Tuning a minibinder against a ubiquitin-like protein

The target is a ubiquitin-like domain-containing protein from Bdelloidea.

Target sequence: MHLTILHIPSKRCEQFEPFMIDVDPSFTIIQVKDKIAQYINVLPCDQFLSFEGRTLEDKHTLTSYENIKNGSNLWMVTCPEVIREKYHVFVSIHTTNNERNVIDLDIFYYDTVTQVKYAIYERTSIPMDQQRIVFAGKQIEDNRIFSNYGIQKDSTVHLIIRS

Starting binder: SREEMREIFREFAEDVYDNGKDEEKLEEAIERFAKRMKKLHGKIPDKNLKKLYAPIIRAKKGGLAIRLRELMRLIAQVASDFFIQ

A model of the two together, with the target as the first chain:
Amino acid sequence: MHLTILHIPSKRCEQFEPFMIDVDPSFTIIQVKDKIAQYINVLPCDQFLSFEGRTLEDKHTLTSYENIKNGSNLWMVTCPEVIREKYHVFVSIHTTNNERNVIDLDIFYYDTVTQVKYAIYERTSIPMDQQRIVFAGKQIEDNRIFSNYGIQKDSTVHLIIRS
Amino acid sequence: SREEMREIFREFAEDVYDNGKDEEKLEEAIERFAKRMKKLHGKIPDKNLKKLYAPIIRAKKGGLAIRLRELMRLIAQVASDFFIQ
């Protein structure tokens, strides 16, 4: 599926022309943003995509948006990196061998749970749809800001792999 | 008017791109946006749009970063209505 990416605003931010990407229709929006990042060197978390007056949500697939077709135009806005605050968290990964692997992440204060799951996927190759994150006895929801669960600097969250 | 709103959104986005590493100038850009939208208040052609931006401007949670990113998300959301020409 070929998509054209239009950047906003046009005149003073003509640093990149409209460009075309080729993606599988089964891609999630976060995977589309990762593809865009290869062209313009802007992290997926700094990209906002829209189509027909709707902001595209990271966990949805392209096919979940009925009118997105081959040749569709997506509008993009980017946000500067310098205003982002990062904090450190630990992810305790529970494997089937009863081994615990701990990885560490530097995440943004405003990252959603979906964006954190994508960062875990990039580090571990564990598919996002198999990731269950638990903190303080609660499974956390994909569309919520990660820090709103009270997860602070150097907190540990638990990753449970589900099939 | 629609053209006035389009220009306000365009200038805000340009301020963000021009001053992207300068927190003080980005704060000023948000304040300028808020002032211009408030001055347009009685002439706003889209009441639903006011409901979208006003809470973002007033929100203090997360400070500059959250307000800025939510405004940029709003600009992306309305892009097809305001920037296609």

All structures and binding effects here are computed predictions, not measurements.

1. Does the Asp22→Leu/Ala76→Met/Ala79→Met design bind more poorly than the starting binder? Result: Yes, predicted binding is far poorer, with no reliable placement on the target. Binder Ala76 sits against target Phe48 and Val77, and Ala79 against target Ile8 and Trp75, so methionines may be too bulky there. Asp22 has no lasting contact to lose.

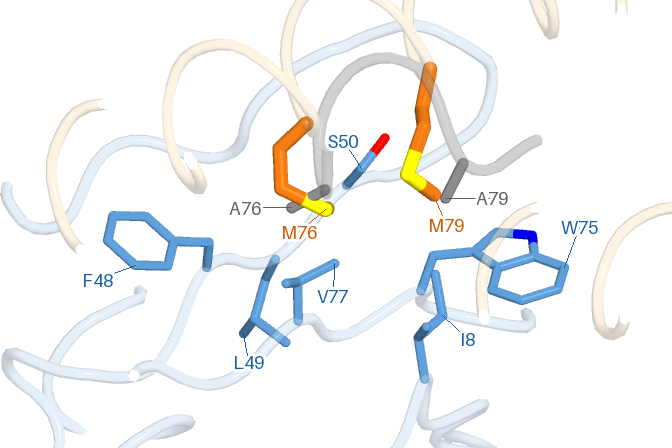
Ala76→Met/Ala79→Met near target Phe48 and Trp75, with old side chains gray, new ones orange and target residues blue. These views use one predicted model apiece and draw its polar contacts as dashes; some don't hold up in repeat predictions, and the text doesn't count them.

2. Would Phe9→Val/Arg69→Ser disrupt binding? Result: Yes, severely, and no convincing complex is predicted. Binder Arg69, on helix 4, forms a salt bridge with target Asp46 and a hydrogen bond to the backbone of target Cys45. Short, neutral serine probably supplies neither, although changing Phe9, which lacks a steady target contact, could also matter.

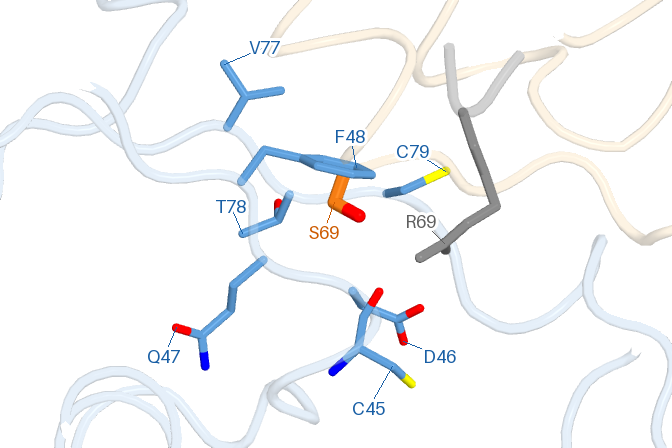
Arg69→Ser near target Cys45, Asp46 and Phe48.

3. With Glu14→Tyr/Arg69→Leu, would the complex be more or less stable? Result: Far less stable, by prediction, with the binder's position uncertain. Leucine might pack on target Phe48 as Arg69 does, but cannot make its polar bonds. Losing Glu14's negative charge beside target Arg12 may add to the cost.

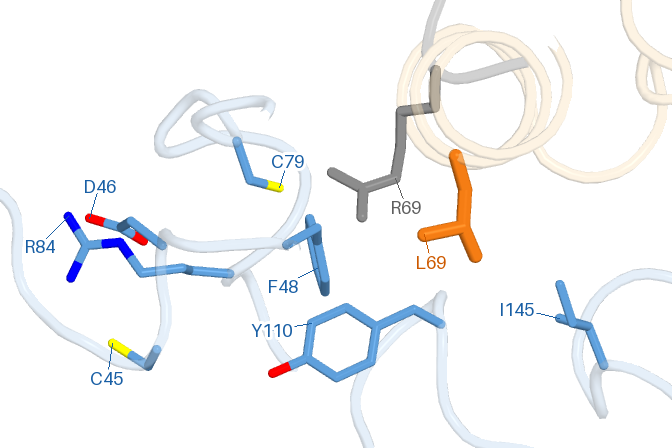
Arg69→Leu near target Asp46, Phe48 and Tyr110.

4. Is Asp18→Phe/Ala76→Val likely to hurt the interaction? Result: No, predicted binding stays about the same, and the starting binder is retained. Position 18 trades its salt bridge with target Arg12 for packing on that residue and Cys13. Val76 keeps alanine's contacts and adds others, including target Leu49 and Trp75, suggesting room for a slightly larger nonpolar group.

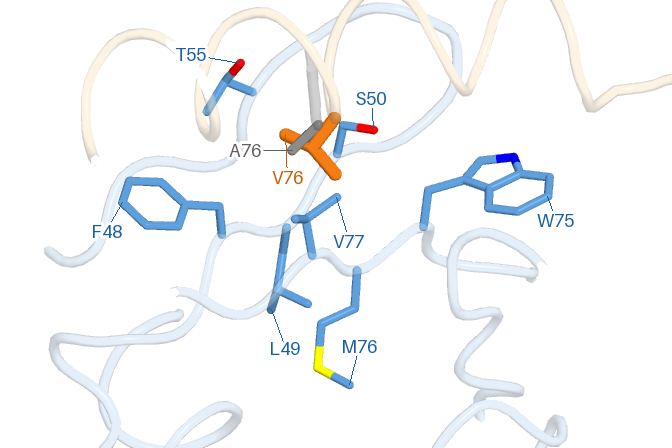
Ala76→Val near target Phe48, Trp75 and Val77.

5. Does Arg10→Lys/Phe83→His strengthen, weaken or preserve binding? Result: It strengthens predicted binding, making this the best design so far. Binder Phe83 rests on target Ile8, whereas His83 meets target Trp75, possibly a favorable pairing of rings. Arg10 only grazes target Pro9, and Lys10 has no regular partner. Binder Gln77 and Ser80 also gain contacts with target Ser50. Both changes carry forward, though their contributions cannot be separated.

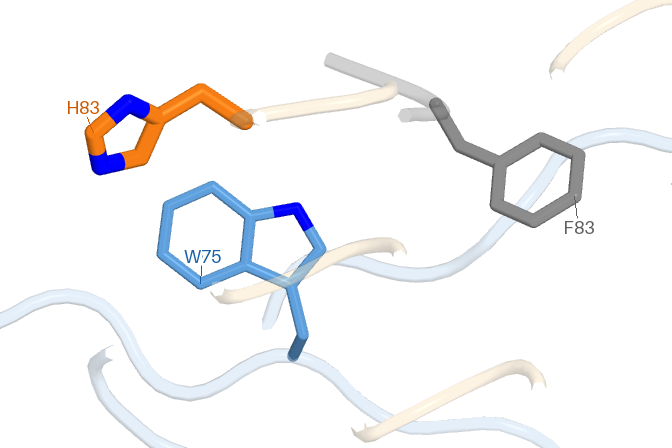
Phe83→His beside target Trp75.

6. Is Glu14→Asp/Lys21→Gln/Leu68→Phe predicted to strengthen or weaken binding? Result: Predicted to weaken it greatly. Asp14 gains a hydrogen bond to the backbone of target Lys11, position 21 leaves target Val82, and Phe68 meets target Ile83 as leucine does. The binder shifts, its Asp18 switching from target Arg12 to Lys11 and its Ile84 losing a hydrogen bond to target Trp75. That rearrangement may outweigh the gains.

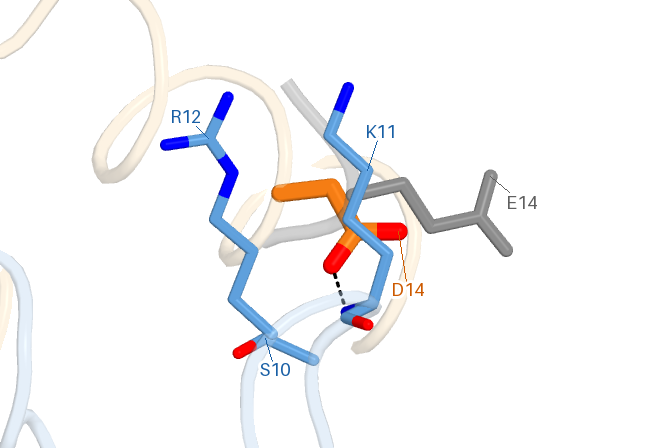
Glu14→Asp near target Ser10, Lys11 and Arg12.

7. Does Ala79→Gly/Gln85→Met bind more poorly than the best design so far? Result: Yes, predicted binding falls. Ala79's methyl group fits against target Ile8 and Trp75, while glycine only brushes the tryptophan and may loosen the helix. Met85 also gives up glutamine's contact with target Leu6.

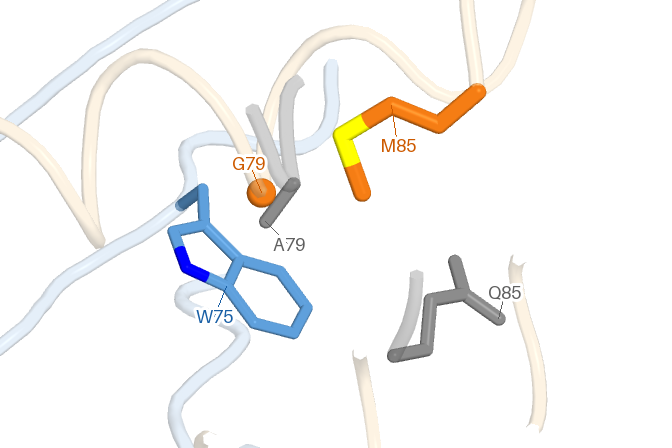
Ala79→Gly/Gln85→Met, shown with target Trp75.

8. Would Tyr17→Leu/Arg69→Tyr/Gln77→Lys disrupt binding? Result: Yes, predicted binding drops sharply, leaving no dependable arrangement. Tyrosine cannot reproduce Arg69's salt bridge to target Asp46. Also at risk are Tyr17's packing on target Arg12, Cys13 and Pro80, and Gln77's hydrogen bond to target Gly53.

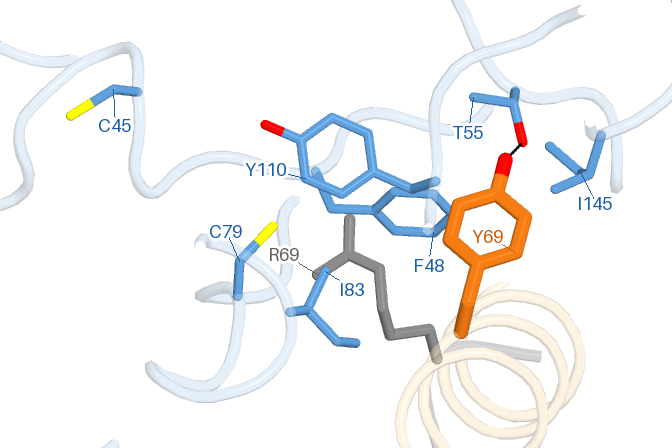
Arg69→Tyr near target Cys45, Phe48 and Tyr110.

9. With Glu3→Met/Arg6→Met/Leu68→Lys, would the complex be more or less stable? Result: More stable, by prediction, and this becomes the best design so far. Glu3 and Arg6, on helix 1, have no lasting target contacts. As the binder repositions, both methionines reach target Phe16 and Pro18, and Met6 also touches target Leu6, Ile8 and Trp75. Flexible, nonpolar side chains plausibly suit this greasy patch better than charged ones. Position 68 also moves from target Ile83 to Cys79, so the credit may be shared. All three changes are kept.

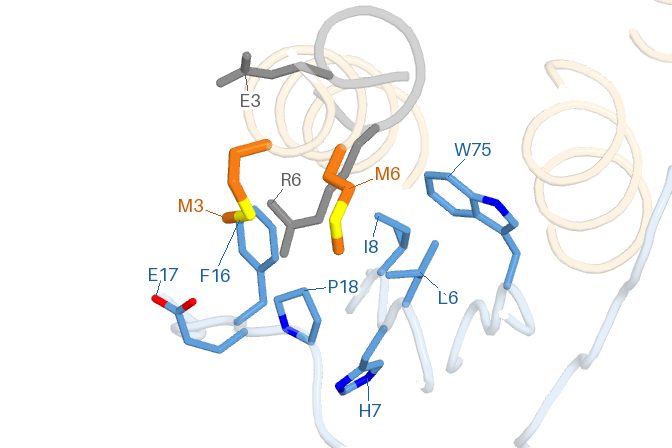
Glu3→Met/Arg6→Met near target Leu6, Ile8, Phe16, Pro18 and Trp75.

10. Is Asp18→Glu/Gln77→Met likely to hurt the interaction? Result: No, predicted binding is comparable, and neither change is adopted. Glu18 preserves the salt bridge with target Arg12. Met77 loses a hydrogen bond to target Thr55 but keeps its backbone bond to target Ser50. Binder Arg73 now bonds to that threonine, perhaps compensating.

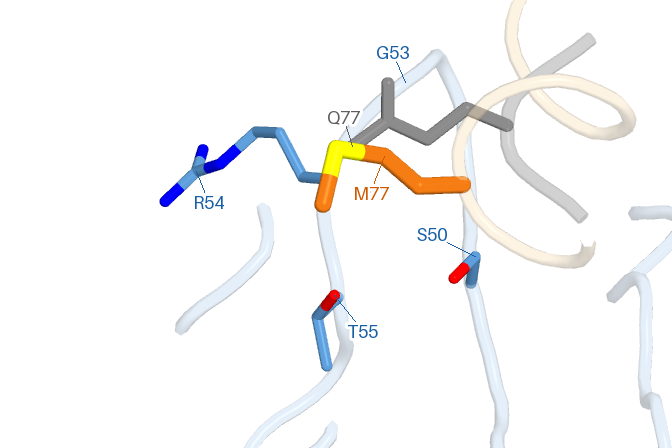
Gln77→Met near target Ser50, Gly53 and Thr55.

11. Does Lys21→Arg/Arg69→Ser/Ala79→Gly strengthen, weaken or preserve binding? Result: It greatly weakens predicted binding. Ser69 still touches target Phe48, but the bonds to target Cys45 and Asp46 disappear, a likely cause. Gly79 exchanges packing on target Trp75 for a backbone hydrogen bond, and binder Asp18 loses its salt bridge. Position 21 has no steady partner either way.

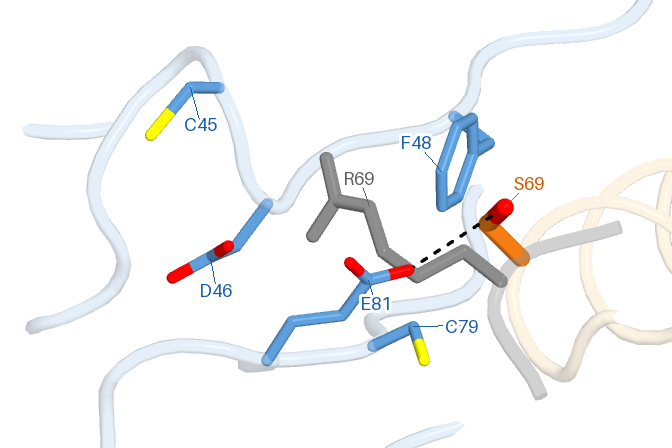
Arg69→Ser near target Cys45, Asp46 and Phe48.

12. Is Asp18→Trp/Arg69→His/Met72→Val predicted to strengthen or weaken binding? Result: Predicted to weaken it severely, with no trustworthy placement. The changes remove charged partners for target Arg12 and Asp46, histidine being shorter than arginine and mostly neutral. Valine probably also lacks Met72's reach across target Ser10, Phe48, Val77 and Cys79.

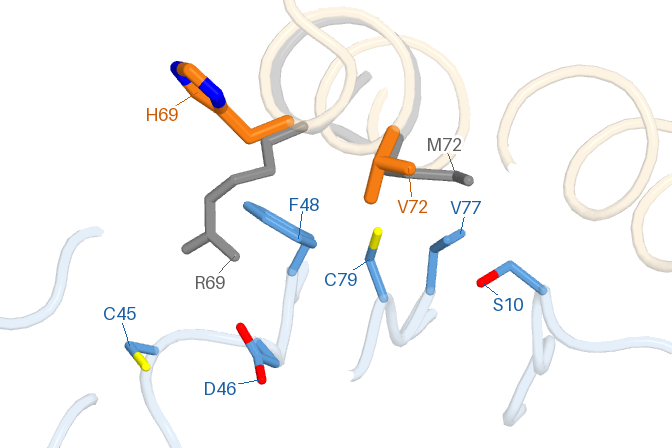
Arg69→His/Met72→Val near target Asp46, Phe48 and Val77.

13. Does Asp18→Glu/Arg73→Gln/Ile75→Leu bind more poorly than the best design so far? Result: Yes, modelled binding is weaker. Gln73 retains packing on target Phe48 and Thr55, and Leu75 touches target Ile8 as well as Val77, so these contacts do not explain the drop. Glu18, tolerated in design 10, now pairs with target Lys11 instead of Arg12. Binder Met6 also loses target Leu6 and Pro18, which may contribute.

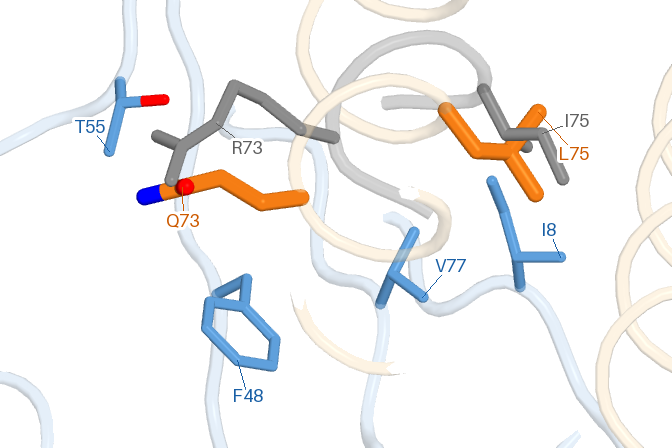
Arg73→Gln/Ile75→Leu near target Ile8, Phe48, Thr55 and Val77.

14. Would Phe9→Arg/Lys10→Ile/Ala76→Glu disrupt binding? Result: Yes, predicted binding is far worse, and no clear complex emerges. Phe9 lies against target Ile8, and Ala76 against target Phe48 and Val77, nonpolar surfaces where burying a charge is probably costly. Ile10 may also disturb lysine's fit against target Pro9 and Phe16.

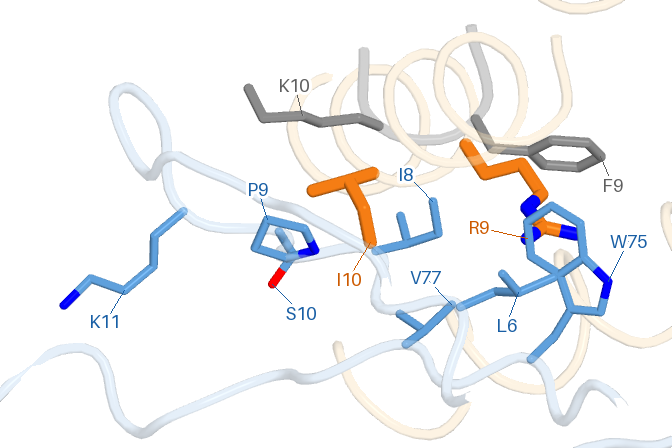
Phe9→Arg/Lys10→Ile near target Ile8, Pro9 and Trp75.

15. With Lys10→Tyr/Asp15→Glu/Tyr17→Gln, would the complex be more or less stable? Result: Far less stable, by prediction, with no well-defined placement. Tyr17 spans target Ser10, Lys11, Cys79 and Val82 and hydrogen-bonds to the backbone of target Pro80, coverage glutamine is unlikely to match. Altering Lys10's packing and Asp15's salt bridge with target Arg12 could matter too.

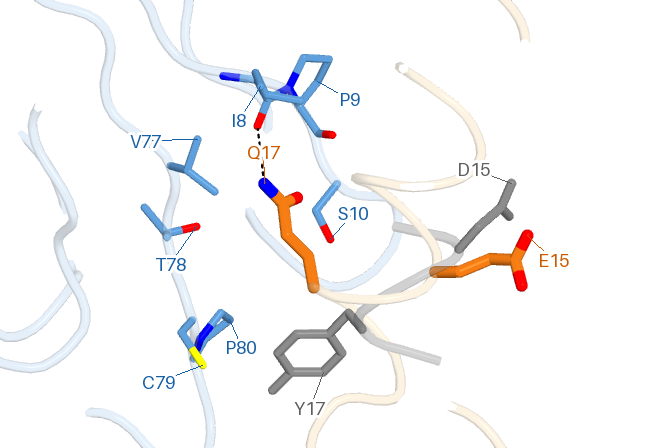
Asp15→Glu/Tyr17→Gln, shown with target Ser10, Cys79 and Pro80.

The best overall is design 9, which carries Glu3→Met/Arg6→Met/Arg10→Lys/Leu68→Lys/Phe83→His and is predicted to bind far better than the starting binder.

Final sequence: SRMEMMEIFKEFAEDVYDNGKDEEKLEEAIERFAKRMKKLHGKIPDKNLKKLYAPIIRAKKGGLAIRKRELMRLIAQVASDFHIQ

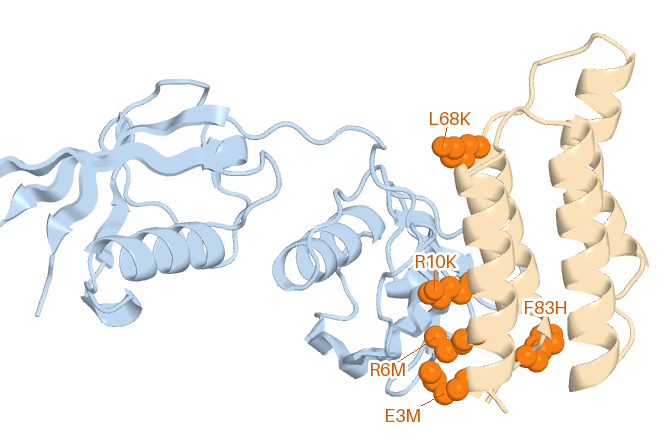
The final complex, with the target pale blue, the binder pale orange and side chains that differ from the start as orange spheres.

For this target, the predictions favor nonpolar packing from two binder helices, flanked by salt bridges. On helix 1, that means methionines at 3 and 6 over the patch around target Phe16, aromatic rings at 9 and 17, and acidic residues at 14, 15 and 18 facing target Arg12, with some latitude at 18.

On helix 4, they favor Arg69 reaching target Cys45 and Asp46, a long nonpolar side chain at 72, and small ones at 76 and 79 against target Phe48, Val77 and Trp75. Position 77 appears to accept glutamine or methionine. Every design replacing Arg69 fares far worse, although each includes other changes. With the same caveat, the predictions argue against charge at 9 or 76, methionines at both 76 and 79, glycine at 79, and removing the ring at 17.